# Side-chain changes in a minibinder against archaeal TATA-box-binding protein

A phenylalanine on a loop is the landmark of this site on an archaeal TATA-box-binding protein. Beside it stretch β-strands that mix hydrophobic side chains with small polar ones. The binder was a three-helix design of 68 residues.

Target sequence: MVEVEVENIVVSFSVSSCLDLPILAKILPDAHYNPDEVPVIILQFPHPRSMATLSSTGQVTVTGPRSMEEVDDVIRMVFDRLNVAGVEVNETPEVTIQNVTTSTDLHQKIKLRHIARSLQIEGYSPRIFPGLIYNRDDPNTVILLFDSGKIVCNGLRLEDVTVALEKMLEKLLSFGMKMEEDVCQK

Starting binder: SMLLRLLLKFLREADDPEEQAIIAFSFFNEYLRIIKENSSSSKQKSRKEEQQEAIDLLAEFFEELRKQ

Predicted structure:
Amino acid sequence: MVEVEVENIVVSFSVSSCLDLPILAKILPDAHYNPDEVPVIILQFPHPRSMATLSSTGQVTVTGPRSMEEVDDVIRMVFDRLNVAGVEVNETPEVTIQNVTTSTDLHQKIKLRHIARSLQIEGYSPRIFPGLIYNRDDPNTVILLFDSGKIVCNGLRLEDVTVALEKMLEKLLSFGMKMEEDVCQK
Amino acid sequence: SMLLRLLLKFLREADDPEEQAIIAFSFFNEYLRIIKENSSSSKQKSRKEEQQEAIDLLAEFFEELRKQ
């Protein structure tokens, strides 16, 4: 079992059966609304760093929180904004976790170009994006590898992410990474 | 675009390219969800096609971020 840190949690919930977004955008402070680009209102919060999208169907999606406590904080801030705008909201919505992002740290540098060749990954371009993206094992998970030894995984549930990280660690070991026996002149 | 500008605000608070990459990755998953949900056509994209679109947008976003 690898030790992981939660980096992001995406949740969704319904506040009503419909929202009048043009009207709400005029009332809500700090609302971002450009329906020519996307037909949602975006609320951006600094603490916790987060973003909420409000659709005309009354569905809300939140990203940014790193814990369920932070999820609750952002949900409360969304309710406060809607209450100020006079919107009748469901005070106890069913909150669904849509996906999670976690990281683990190997505490040693890894050679991403070697790993990319071993995994037969094309398109590793560190000048453009500093990590190696791997998405071949599970259609619902994506892994980011960084040369610092940090490994990041996004998946639908925490257990899916944990399994994916464990499989990646097995691959890295098979490529010659040795944690306990590779004590060089450090 | 509005979505890219909002994401750039978040990234200015991160000091570290790895943290920036994690935030950008999470944002582009949400961005693709928003675009997908507002398509008027019946779509049957493979999971590889969706993942490749996310990877392409992530690369484009980081190129734009580097210009800031």

All structures and binding outcomes here were computed, and none was measured. Each step changed the binder and was compared with the working design, the best one up to that point.

## Step 1: F62W

Putting F62W into the starting design left its predicted grip about the same. On helix 3, tryptophan lay against the target's F129 and P130 just as phenylalanine had, so the larger ring found no new partner. F62 stayed.

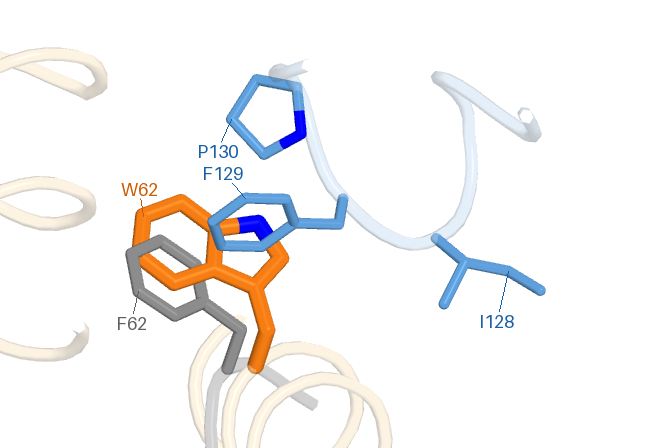
F62W near target I128, F129 and P130, with the old side chain gray, the new one orange and target residues blue. Dashes in these pictures mark polar contacts in a single prediction; the text follows the consensus of the predictions, so the two can differ.

## Step 2: L6I/N29I/E30A/R47F

L6I/N29I/E30A/R47F came out as affinity-enhancing in the prediction. On helix 3, R47 had only grazed the target, whereas phenylalanine settled against its N99, N140, G155 and L156. Nearby, binder Q51 traded its hydrogen bond to target P139 for bonds to N140 and N154.

I6 kept leucine's packing on target H32, I42 and Q44 but lost the backbone hydrogen bond to Q44. I29 remained peripheral, and position 30 shifted from target T61 to V10 and T63. The new ring is a plausible contributor, though no change was isolated. All four entered the working design.

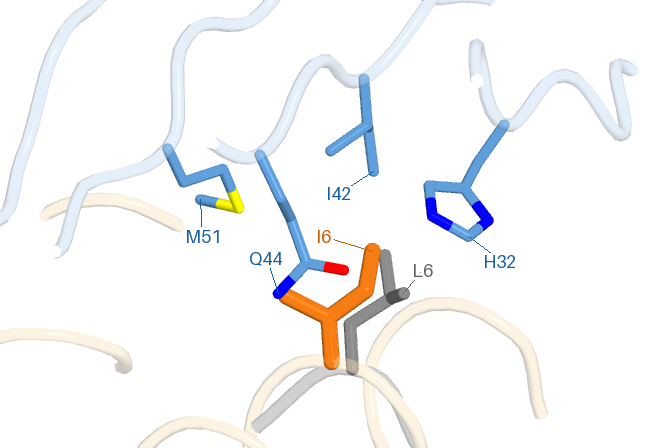
L6I with target H32, I42, Q44 and M51.

## Step 3: A59L

The predicted consequence of A59L was stronger binding. Alanine on helix 3 had hardly reached target I128, while leucine packed against F129 and I133, probably burying more of that hydrophobic patch. Elsewhere, binder E13 gained a salt bridge to target R49. L59 was kept.

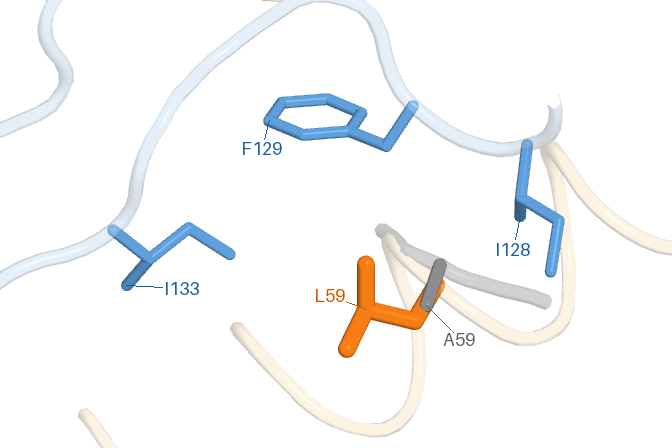
A59L with target I128, F129 and I133.

## Step 4: S26D

After S26D, the binder showed a computed gain in affinity. Serine on helix 2 had rested on target N8. Aspartate held that contact and also reached T101, forming a hydrogen bond. A slightly longer acceptor seems to suit this polar part of the sheet, and D26 was carried forward.

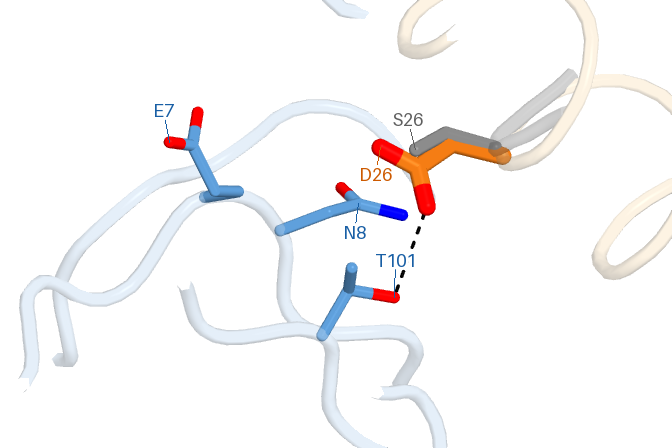
S26D with target E7, N8 and T101.

## Step 5: F10L/I23L/F47M/F62L

F10L/I23L/F47M/F62L was predicted to bind far more loosely. L10 gave up phenylalanine's packing on target Q44, R49 and M51, and L23 merely brushed R49, where isoleucine had packed. M47 held target G155 and L156 but lost N99, while L62 still met I128 and F129. Removing three aromatic rings may have thinned the interface, but the blame cannot be divided. The set was dropped.

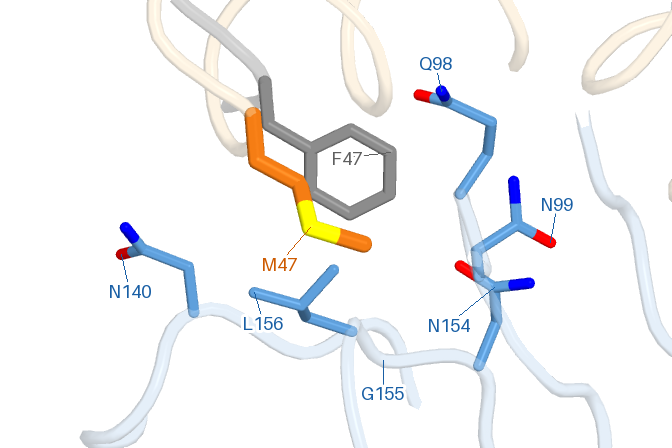
F47M with target Q98, N99, N140, N154, G155 and L156.

## Step 6: E13K

Introducing E13K loosened the modelled grip. Glutamate on helix 1 had formed a salt bridge with target R49, and lysine found no lasting partner. The likely cost was losing that pair and placing a positive charge near the arginine. E13 stayed.

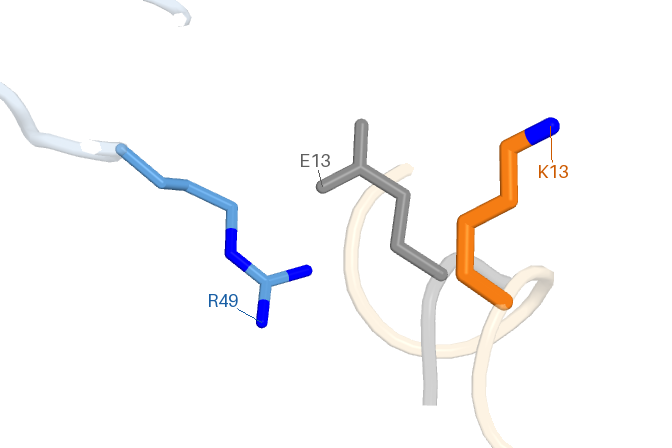
E13K with target R49.

## Step 7: F10Q

F10Q was roughly affinity-neutral in the prediction. Glutamine abandoned the ring's packing on target Q44, R49 and M51, while binder F25 and K48 picked up contacts with target V152 and N140. Either these compensated or the ring mattered less than its contacts suggested. The working design kept F10.

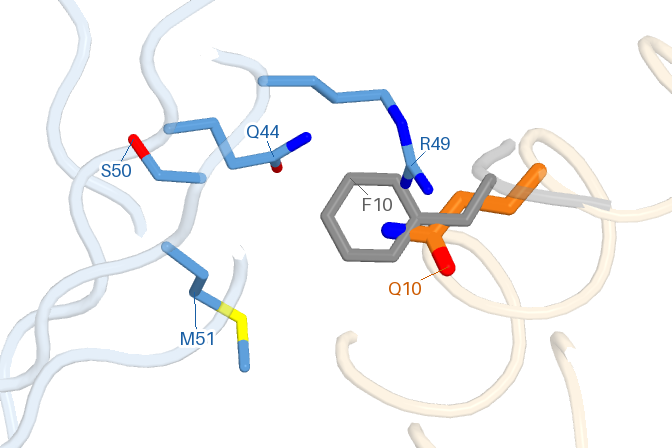
F10Q with target Q44, R49, S50 and M51.

## Step 8: E13D/I29L/R33L/E37G

The expected result of E13D/I29L/R33L/E37G was weaker binding. The shorter D13 scarcely reached target R49, losing the salt bridge. On helix 2, L33 still touched target Q98 without arginine's hydrogen bond, G37 lost glutamate's bond to T61, and position 29 moved from N154 to N99. The combined polar losses could explain the decline. None of the changes was kept.

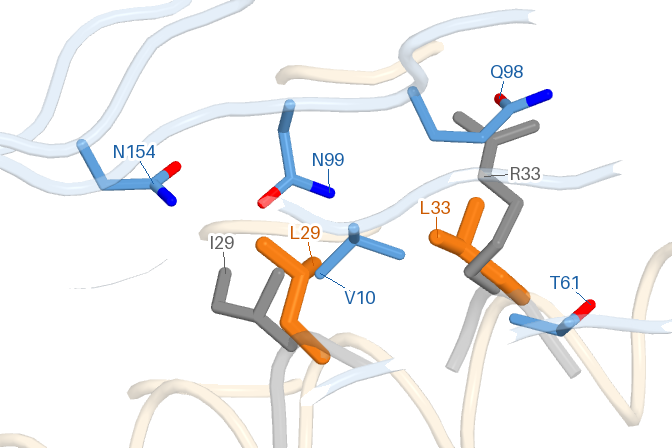
R33L and I29L with target V10, T61, Q98, N99 and N154.

## Step 9: I6N

After I6N, the binder showed a large loss in predicted affinity. Isoleucine had nestled against target H32, I42 and Q44, but asparagine made no stable contact, and binder M2 and F10 also lost some packing. A hydrophobic side chain here apparently helps seat helix 1, so I6 stayed.

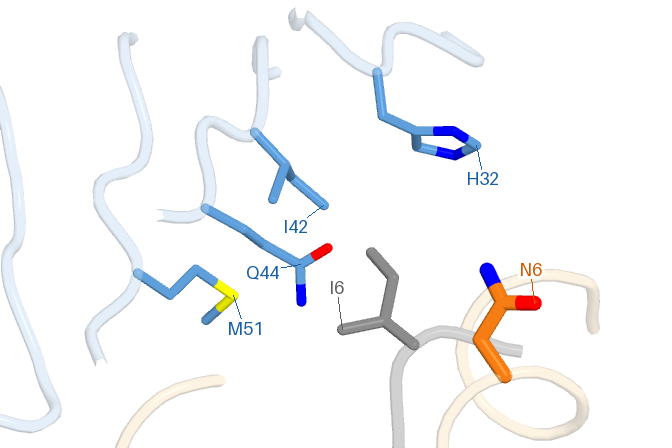
I6N with target H32, I42, Q44 and M51.

## Step 10: E18Q/D26N/A30Y/R33I

E18Q/D26N/A30Y/R33I was computed to be about level with the working design. Q18 kept the hydrogen bond to target S148 and removed a negative charge near D147. N26 still bonded to target T101, suggesting that aspartate's charge was dispensable.

Y30 spread from target T63 onto M51, T53 and T61, bonding to the T53 backbone, while I33 exchanged the Q98 hydrogen bond for packing on V10. Gains and losses may have cancelled, and the set was not adopted.

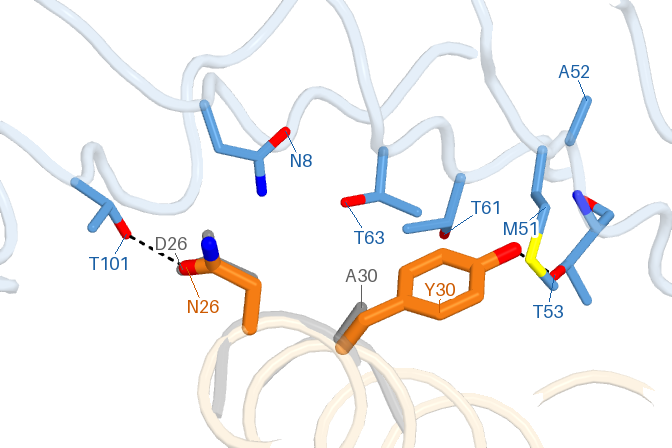
A30Y and D26N with target N8, M51, A52, T53, T61, T63 and T101.

## Step 11: L3E

Adding L3E weakened the predicted hold on the target. Leucine on helix 1 had packed on target E37, V38 and I42, with a backbone hydrogen bond to E37. Glutamate lost all of this and set its charge beside target E37, probably adding repulsion to lost burial. L3 stayed.

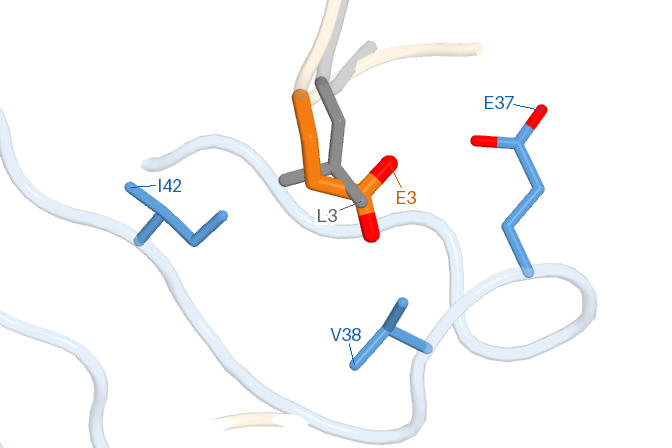
L3E with target E37, V38 and I42.

## Step 12: Y31M

Y31M registered as about neutral for computed affinity. Tyrosine on helix 2 had no consistent target contact, whereas methionine reached target M51. That extra touch apparently added little, and Y31 remained.

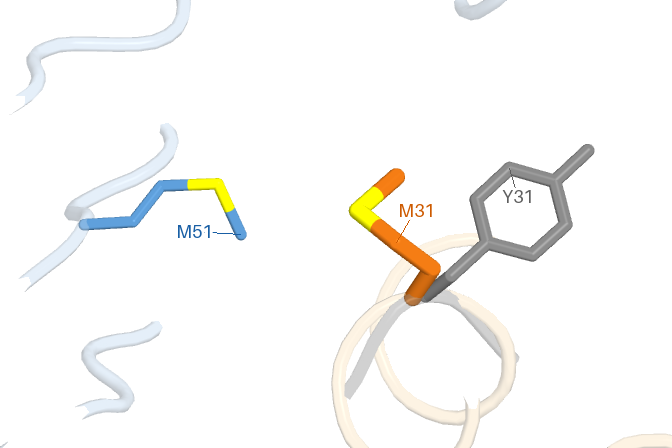
Y31M with target M51.

## Step 13: R33N

The modelled effect of R33N was weakened binding. Asparagine both packed on and hydrogen-bonded to target Q98, as arginine had, so the contacts do not explain the loss. R33 was retained.

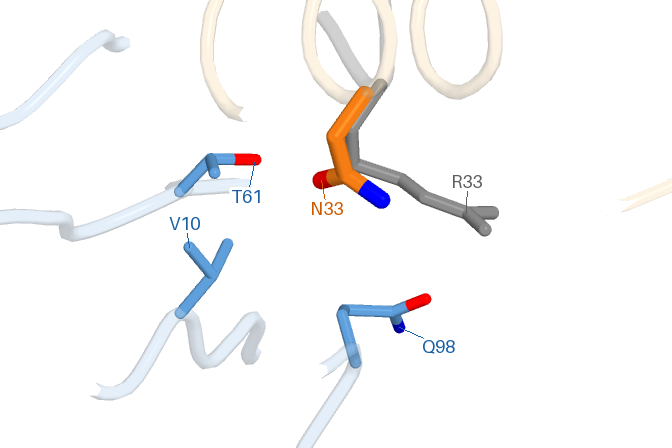
R33N with target V10, T61 and Q98.

## Step 14: M2L/P17D/F25A/F47S

With M2L/P17D/F25A/F47S, predicted affinity fell far below that of the working design. The binder could not be placed reliably, so only the old contacts can be described. M2 had lain along target H32, Y33 and N34, and P17 had skimmed P130. F25 had covered target V142, L144 and N154, and F47 had met N99, G155 and L156. Shrinking both rings is a reasonable but unproven cause. The set was discarded.

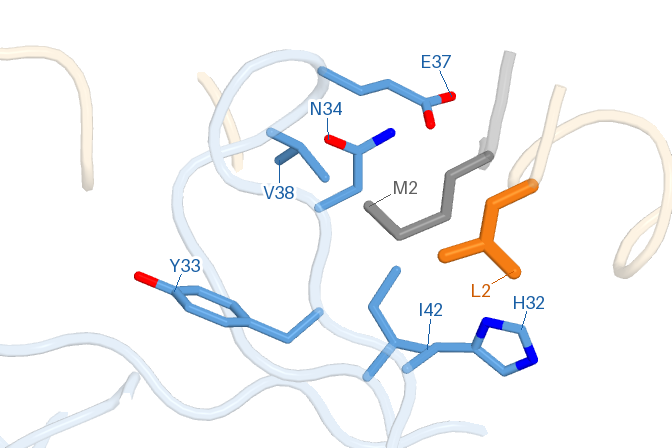
M2L with target H32, Y33, N34, E37, V38 and I42.

## Step 15: I6L/K9R/L58F/F62L

I6L/K9R/L58F/F62L was predicted to be much looser than the working design. L6 regained its backbone hydrogen bond to target Q44, and R9 bonded to that same residue, which lysine had only grazed. F58 added target I133 to leucine's contact with F129, while L62 kept F129 but lost I128.

These contacts hardly account for so large a drop. F62L also appeared in step 5, which makes it a suspect, but it was never tried alone. Nothing was carried forward.

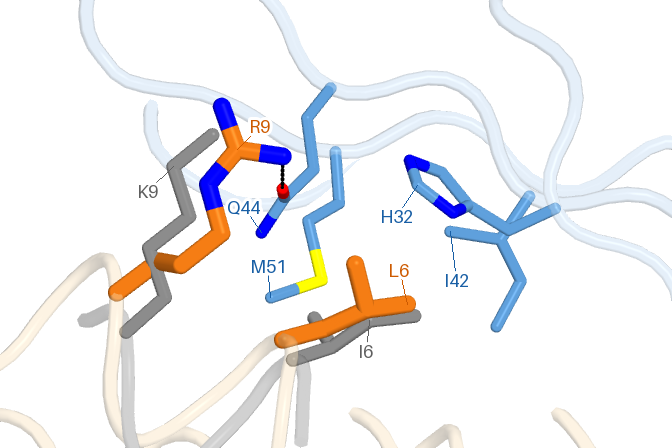
I6L and K9R with target H32, I42, Q44 and M51.

## Step 16: L58Q

Substituting L58Q sharply loosened the predicted grip. Glutamine on helix 3 still lay against target F129, but binder E18 and I22 lost their packing on target K150. An amide is probably a poor partner for that ring, and it may also have disturbed the packing between the binder's helices. L58 stayed.

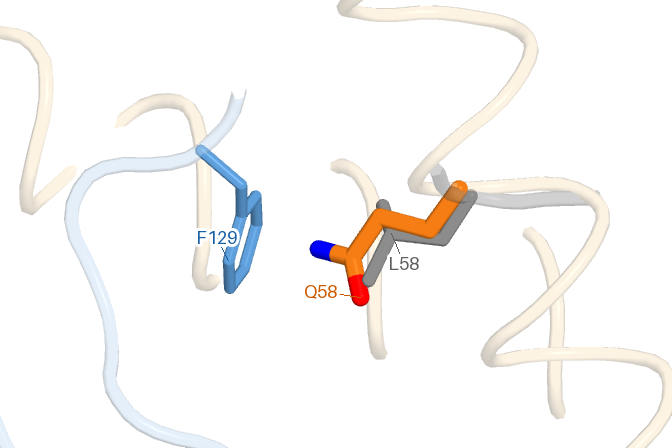
L58Q with target F129.

## Step 17: N38Y

N38Y came out as affinity-reducing in the prediction. Tyrosine on helix 2 preserved asparagine's hydrogen bond to target S55, but packed on V40 and S55 instead of P39. Binder E37 lost its bond to target T61, and binder I29 its contact with N154, so the bulky ring may have nudged the helix. N38 stayed.

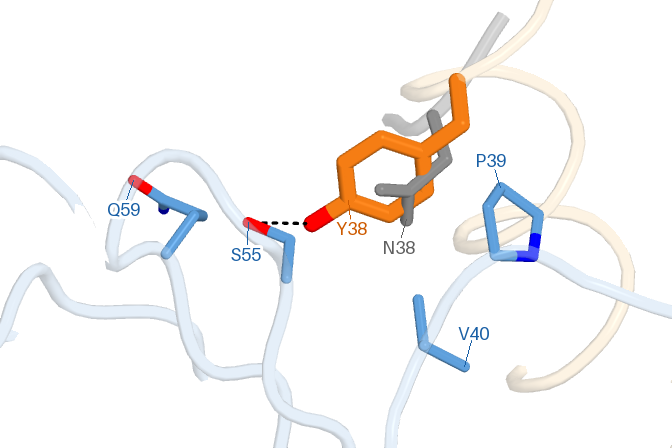
N38Y with target P39, V40, S55 and Q59.

## The final design and what the target wants

The best design overall was the one from step 4, carrying L6I/S26D/N29I/E30A/R47F/A59L. It was predicted to bind far better than the start, with a confidently modelled interface.

Final binder: SMLLRILLKFLREADDPEEQAIIAFDFFIAYLRIIKENSSSSKQKSFKEEQQEAIDLLLEFFEELRKQ

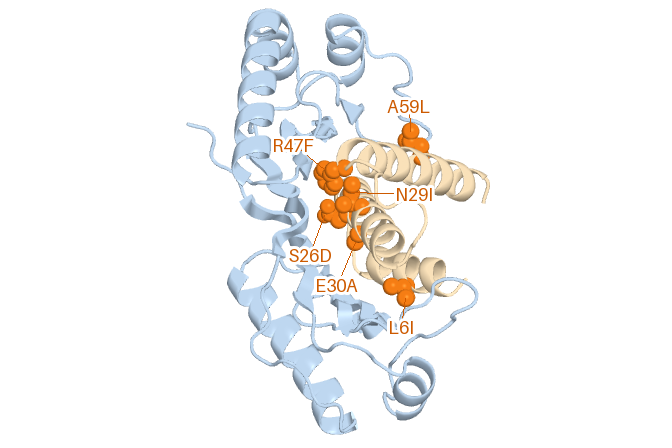
The final complex, with the target pale blue, the binder pale orange and side chains that differ from the start as orange spheres.

The predictions favored hydrophobic cover on two separate patches. Binder L3 and I6 served the one around target I42, while L58, L59 and an aromatic residue at 62 surrounded target F129. Binder F25 and F47 covered the strands and loop around target V142, N154 and L156, although their importance rests on grouped changes.

Among polar positions, the predictions favored glutamate at binder 13 facing target R49, and an acceptor at 26 able to reach target T101. Arginine was preferred over asparagine at binder 33, and asparagine over tyrosine at 38. Positions 10 and 31 each tolerated a very different side chain.

The changes to avoid, by these predictions, were polar substitutions at binder 3, 6 or 58, a positive charge facing target R49, and sets that removed several aromatic rings at once. Extra contacts alone did not reliably improve predicted binding.